Scientist: The surface our binder covers is a helix and the loop beside it, on a bacterial polymerase beta nucleotidyltransferase domain-containing protein. The design is a 69-residue minibinder.

The target sequence is: MNDAAIREYHARRDRELRQEREALRLEVLESAREAIRRSAPLFPAIRAVYLFGSLLKPERFRPDSDVDVAIDCDDIEVETPFCRKLEEALERDVDLRPRIGAVARAVEQGGELCHEREIPGP

The starting binder is: SNEPLTEAQKNAGFAAVRQARRAAKGLSVAEARRRIREALTESQIELVRRYAEQSGSEQARRVIEILDQ

A model of the two together, with the target as the first chain:
């Protein structure tokens, strides 16, 4: 096997590994959207739920990454049971934080709204 | 016991798992075991064990695996 063939083998393997990680990101992203859509309505105190961070950034999500979730919520006691449902559905760590300060800025810069409570009409 | 956990018990088990994982972050298995036992009471560890069995939580199973080393 010549040097060019060895370089091509390694280049192909590297591309395949990057493609596998990107496929994981997209799979987890869809699963996270689904988990939020299914679980958030069970908690009427939740006004809105966002995804943000590496999960939304092409090629930035790693197999050991947390799923970053931001929440607008009227009752802080909802956070634990909601986070539990998300982690159970995703089988990975979920970093659930209130959408304030730096988290609010991160959501503004590149977040995705996944759930919004229906606004009551007059 | 094999009695189904209540929702309050599941929330408490989940919280204990998160506390254990924070204590163990970035440590060897031996160091992680020591830190988890310092962070959790025996009743919390028993609750995590029951939670791991009933919920299918991978994170809870990993905590119990560390403790059982």

How do they meet?

Colleague: All structures and effects on binding here are computed, with no laboratory measurement behind them. The binder's first helix lies against the target helix, bringing Glu7, Lys10, Asn11 and Phe14 around target Arg84, while binder Arg21 pairs with target Asp93 in the loop. Tyr51 and Gln59 reach in from the binder's third and fourth helices.

Scientist: After K10E, does the binder attach to the target better than before?

Colleague: No, it is predicted to attach less well. Binder Lys10 rests against target Arg84 although both are positive, so glutamate looks attractive on paper. Yet the mutant has no reliable placement on the target, and charge alone doesn't explain the result. The starting design remains our baseline, the best so far.

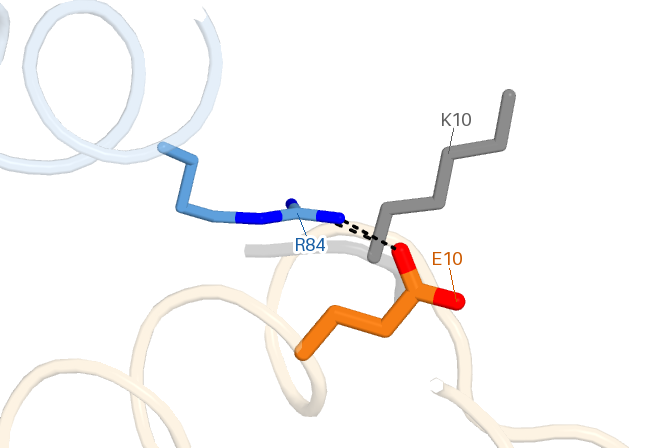
K10E beside target Arg84, with the old side chain in gray, the new one in orange and the target residue in blue. In every panel, a dashed line is a polar contact in that particular model; the text goes by what most predictions agree on, which may be fewer bonds.

Scientist: Does the F14M mutant represent an improvement in binding?

Colleague: No, a predicted regression. Binder Phe14 lies against Thr80, Cys83, Arg84 and Glu87 along the target helix. With methionine, the bound arrangement becomes uncertain. Both are hydrophobic, so I infer that the flat, rigid ring matters.

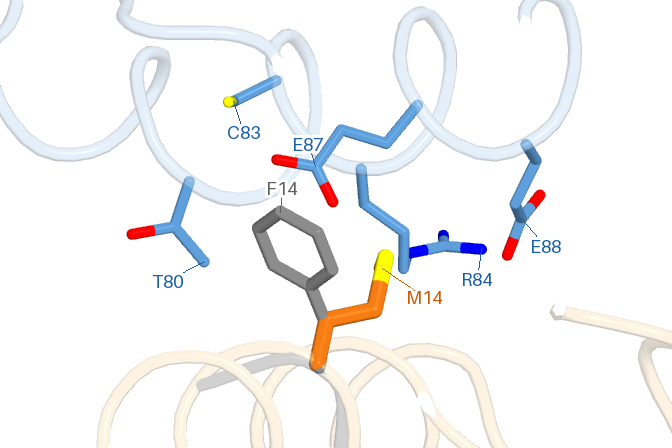
F14M overlaid on the baseline's pose, with target Thr80, Cys83, Arg84, Glu87 and Glu88.

Scientist: Suppose I introduce E7Y. What happens to binding?

Colleague: It is expected to decrease. Binder Glu7 forms a salt bridge, a close pairing of opposite charges, with target Arg84. Neutral tyrosine cannot supply that pairing, which may be why the mutant finds no convincing fit.

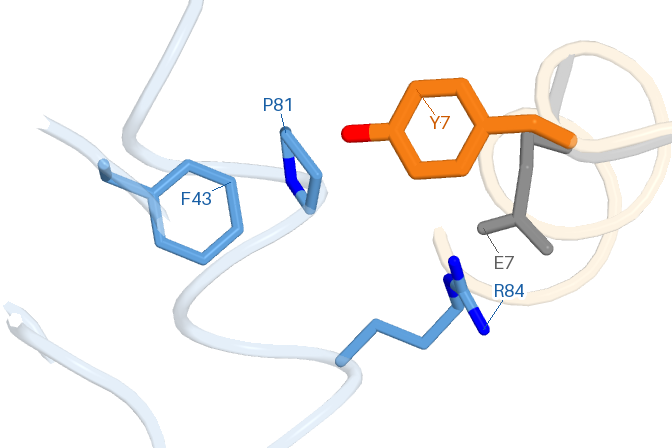
E7Y overlaid on the baseline's pose, with target Phe43, Pro81 and Arg84.

Scientist: Would you call R18W better, worse or a tie?

Colleague: Worse, by prediction. Arg18, on the binder's first helix, only grazes target Cys83 and Val94. Tryptophan offers more hydrophobic surface, but no dependable complex emerges. Its bulk or the missing positive charge could be responsible.

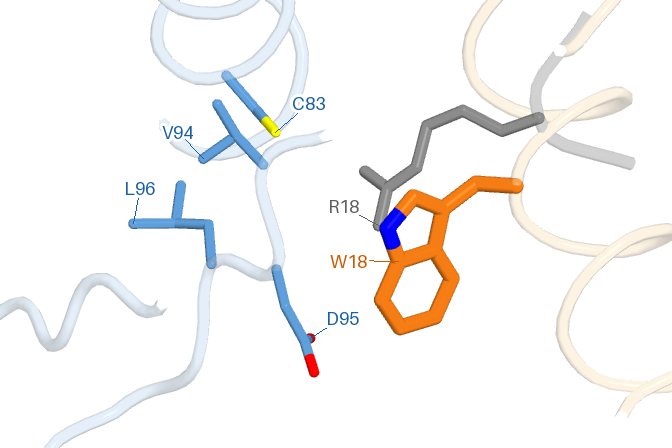
R18W with target Cys83, Val94, Asp95 and Leu96.

Scientist: Does K10Q make the binder attach better?

Colleague: No, the modelled attachment is weaker. Glutamine removes the like charge beside target Arg84, but the binder's position is left in doubt. Since neutral and negative replacements both lose, the way Lys10 lies against that arginine may be worth more than any repulsion costs.

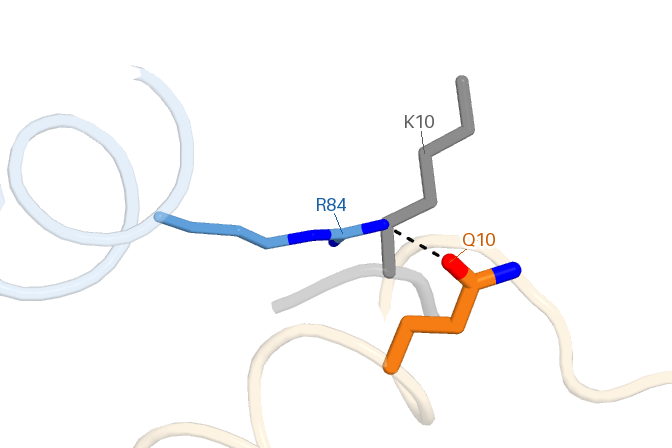
K10Q beside target Arg84.

Scientist: Is Y51K an improvement?

Colleague: No, it is computed to be a step back. Binder Tyr51 leans on target Arg84 and hydrogen-bonds to target Glu88. Lysine could in principle pair with Glu88, but there is no trustworthy structure to show it. Trading a ring for a positive charge beside Arg84 is plausibly the cost.

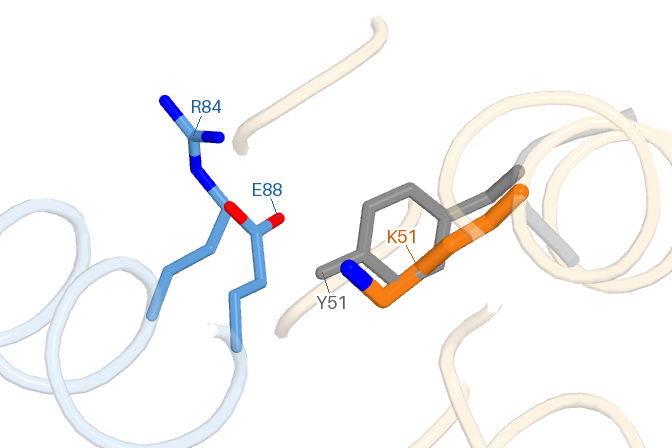
Y51K overlaid on the baseline's pose, with target Arg84 and Glu88.

Scientist: What happens to binding if I put in F14R?

Colleague: Predicted binding falls, and the mutant has no well-defined seat on the target. Arginine might reach target Glu87, but it would also sit by target Arg84. As with methionine, a flexible chain seems a poor substitute for the ring lying on that helix.

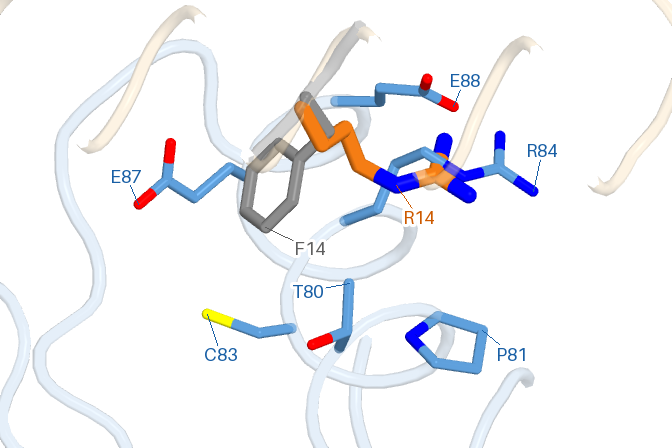
F14R overlaid on the baseline's pose, with target residues including Cys83, Arg84 and Glu87.

Scientist: Better, worse or a tie for R21Y?

Colleague: Worse in the predictions. Arg21, on the binder's first helix, makes a salt bridge with target Asp93. Tyrosine leaves the binding arrangement unresolved, probably because it has no charge to offer that acidic loop residue.

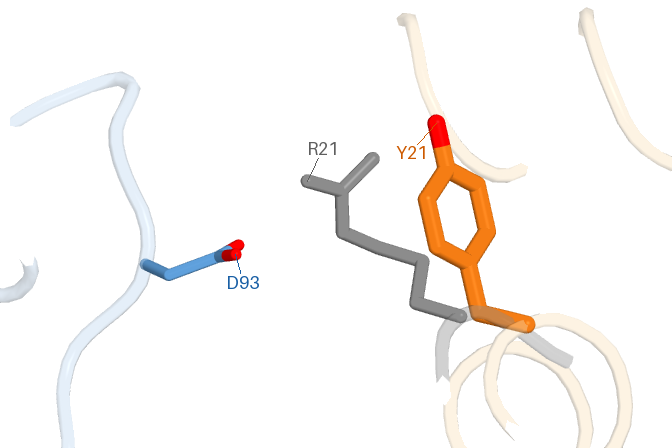
R21Y beside target Asp93.

Scientist: With Q59L, does the binder hold the target better?

Colleague: Yes, it is predicted to hold better. Binder Gln59 sits against target Arg92, and leucine keeps that contact while also reaching target Asp93. Even charged residues have nonpolar carbons in their side chains, and leucine may fit against those more comfortably. Q59L becomes the baseline.

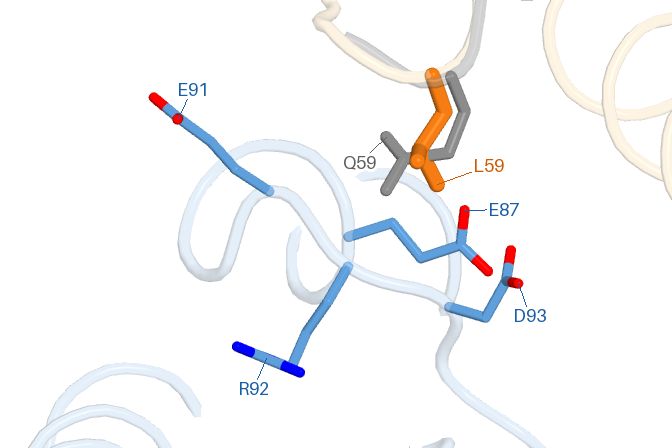
Q59L with target Glu87, Glu91, Arg92 and Asp93.

Scientist: Does adding N11D improve on that?

Colleague: No, it is a modelled regression. Binder Asn11 touches target Thr80 and Pro81 and hydrogen-bonds to target Arg84. Aspartate keeps the packing and turns the hydrogen bond into a salt bridge, so the contacts don't account for the loss. A new charge pair is no guarantee of a gain.

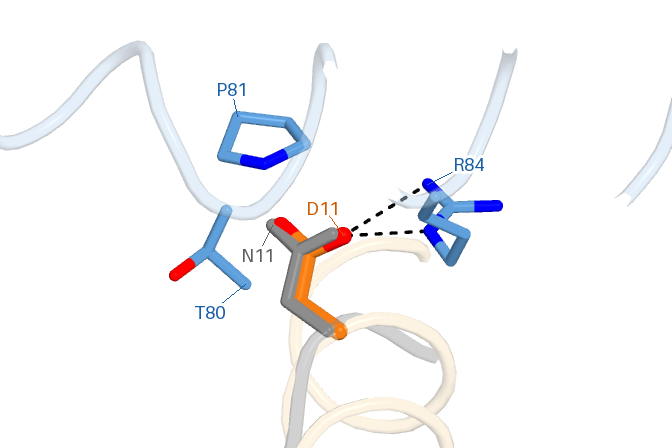
N11D with target Thr80, Pro81 and Arg84.

Scientist: And if I introduce N11H, what does binding do?

Colleague: It is predicted to drop sharply. Where asparagine fits among target Thr80, Pro81 and Arg84, histidine yields no credible bound structure. Its ring may be too large, or the wrong shape, to preserve the hydrogen bond to Arg84.

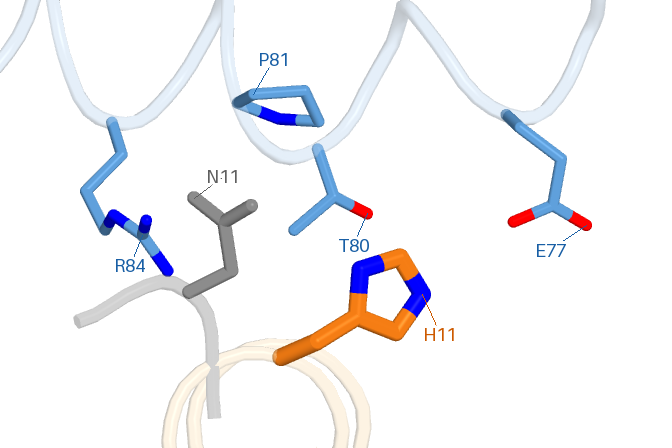
N11H with target Glu77, Thr80, Pro81 and Arg84.

Scientist: How would you tag R21Q: better, worse or tie?

Colleague: Far worse, as computed. Glutamine is polar but cannot reproduce binder Arg21's salt bridge to target Asp93, and the mutant cannot be placed with any certainty. Together with tyrosine, it suggests that this position needs its positive charge.

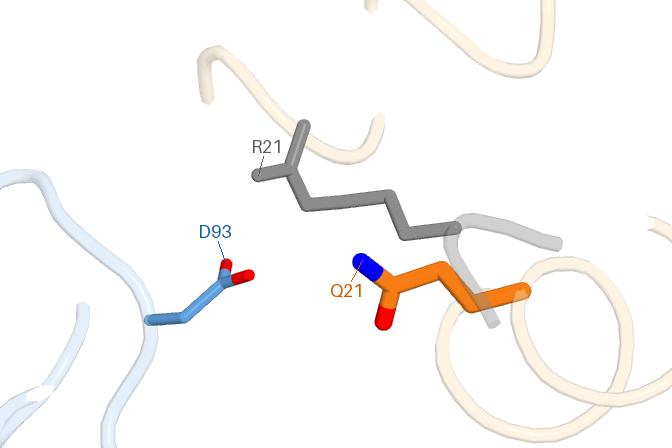
R21Q beside target Asp93.

Scientist: Does the binder attach better after R18K?

Colleague: Yes, the predicted attachment is stronger. In the baseline, binder Arg18 merely brushes target Cys83, Glu87 and Val94. Lysine forms salt bridges with target Glu87 and Asp93 and a hydrogen bond to the backbone of Val94. The charge is unchanged, so its compact tip presumably fits where arginine's broad one cannot. The baseline is now Q59L+R18K.

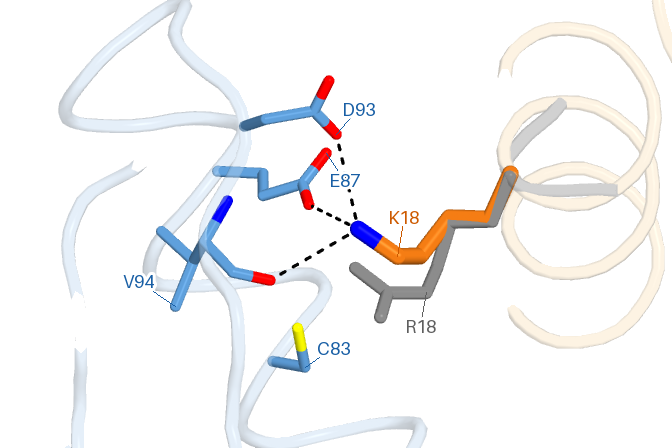
R18K with target Cys83, Glu87, Asp93 and Val94.

Scientist: Is the N11Q mutant an improvement?

Colleague: No, a large predicted regression. Glutamine still touches target Thr80 but loses Pro81 and the hydrogen bond to Arg84. Elsewhere, binder Lys10 leaves target Arg84 and binder Tyr51 loses its hydrogen bond to target Glu88, though binder Leu59 gains contact with target Glu87. A side chain just one carbon longer appears to shift the wider interface.

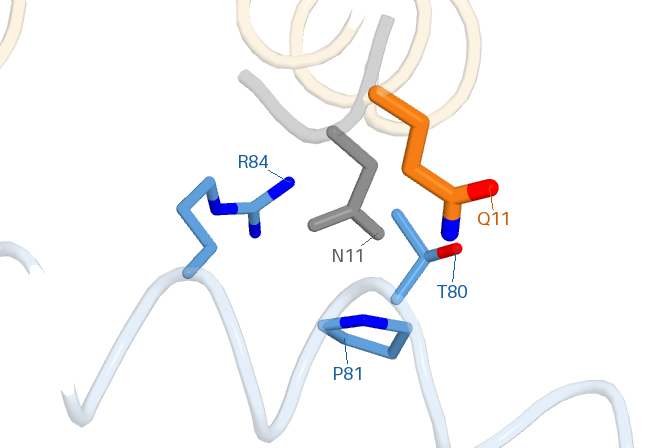
N11Q with target Thr80, Pro81 and Arg84.

Scientist: Say I introduce N11D on this newer baseline. What happens?

Colleague: Modelled binding stays about level. Aspartate again trades the hydrogen bond to target Arg84 for a salt bridge, this time keeping target Pro81 but losing Thr80. The same replacement loses ground without R18K, so its effect may depend on the surrounding design. Asn11 stays.

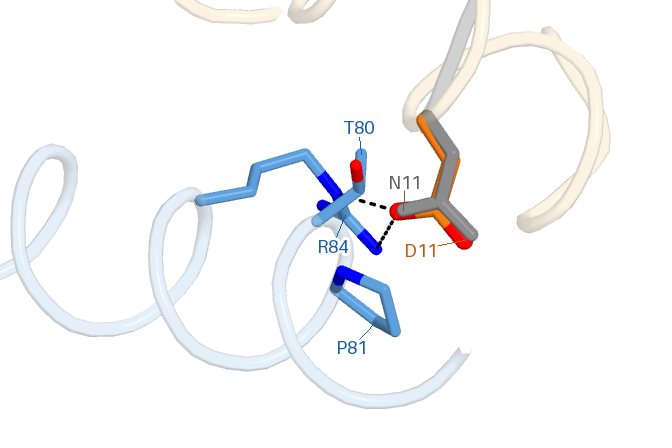
N11D beside target Thr80, Pro81 and Arg84.

Scientist: Is S57F better, worse or a tie?

Colleague: Far better, according to the predictions. Ser57, in a binder loop, has no lasting contact with the target. Phenylalanine lies across target Glu87, Glu88 and Glu91, and the backbone of binder Glu58 gains a hydrogen bond to Glu91, while binder Asn11 loses touch with target Thr80. The ring probably covers the glutamates' carbon stems and so widens the interface. The baseline becomes Q59L+R18K+S57F.

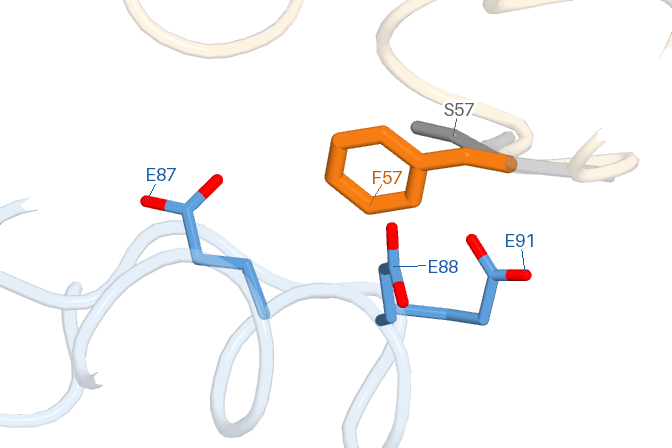
S57F with target Glu87, Glu88 and Glu91.

Scientist: Does G56A make it attach better than before?

Colleague: No, it is expected to attach about as before. In that same binder loop, glycine and alanine both just skim target Glu91. Binder Leu59 gains contact with Glu91, while the salt bridges from binder Lys18 to target Asp93 and from binder Arg21 to target Glu87 disappear. Those shifts may offset one another, and Gly56 stays.

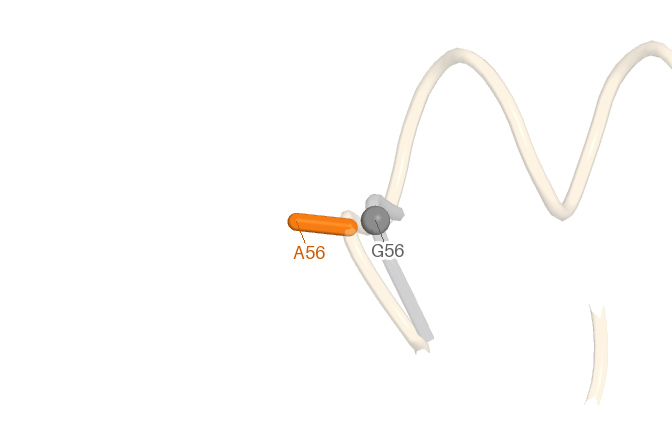
G56A, with no target residue near enough to be drawn.

Scientist: Does N11A represent an improvement?

Colleague: No, the prediction is a severe regression. Binder Asn11 rests on target Pro81 and hydrogen-bonds to target Arg84. Alanine's side chain cannot make that bond, and no clear binding position emerges. Being small is apparently not enough here, so the baseline stands.

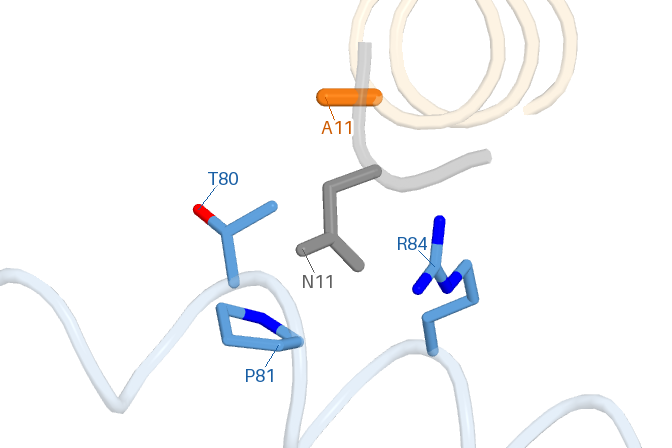
N11A with target Thr80, Pro81 and Arg84.

Scientist: Which design comes out best overall?

Colleague: Q59L+R18K+S57F, which is predicted to bind far better than the start and has a confidently modelled interface.

Its sequence is: SNEPLTEAQKNAGFAAVKQARRAAKGLSVAEARRRIREALTESQIELVRRYAEQSGFELARRVIEILDQ

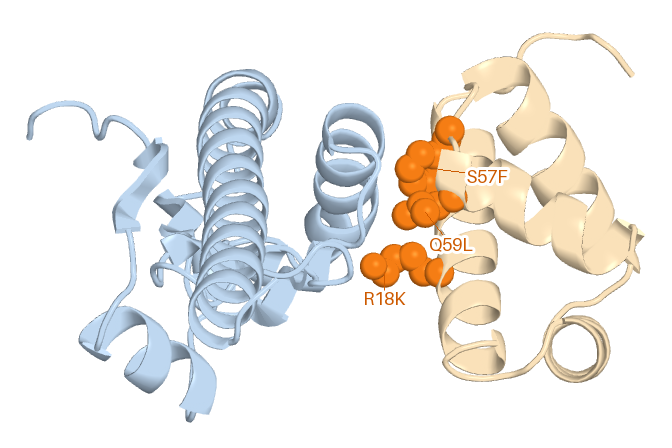
The whole final complex, with the target in pale blue, the binder in pale orange and the side chains that differ from the start as orange spheres.

Scientist: So what does this target want from a binder?

Colleague: The predictions favor surrounding target Arg84 with the binder's acidic Glu7, its Lys10 despite the like charge, and the rings of Phe14 and Tyr51, the latter also bonding to target Glu88. Binder position 11 seems to need a short polar side chain. Asparagine serves, aspartate at best ties, and histidine, glutamine and alanine fare far worse.

Toward the target's loop, they favor positive charges facing Glu87 and Asp93: lysine at binder position 18, which also reaches the backbone of target Val94, and arginine at 21. They also favor hydrophobic side chains on this charged surface, with leucine at 59 against target Arg92 and, for the largest gain, phenylalanine at 57 across target Glu87, Glu88 and Glu91.

They argue against swapping the rings at binder positions 14 and 51 for flexible chains, giving up the charges at 7, 10, 18 or 21, or changing the size of the side chain at 11.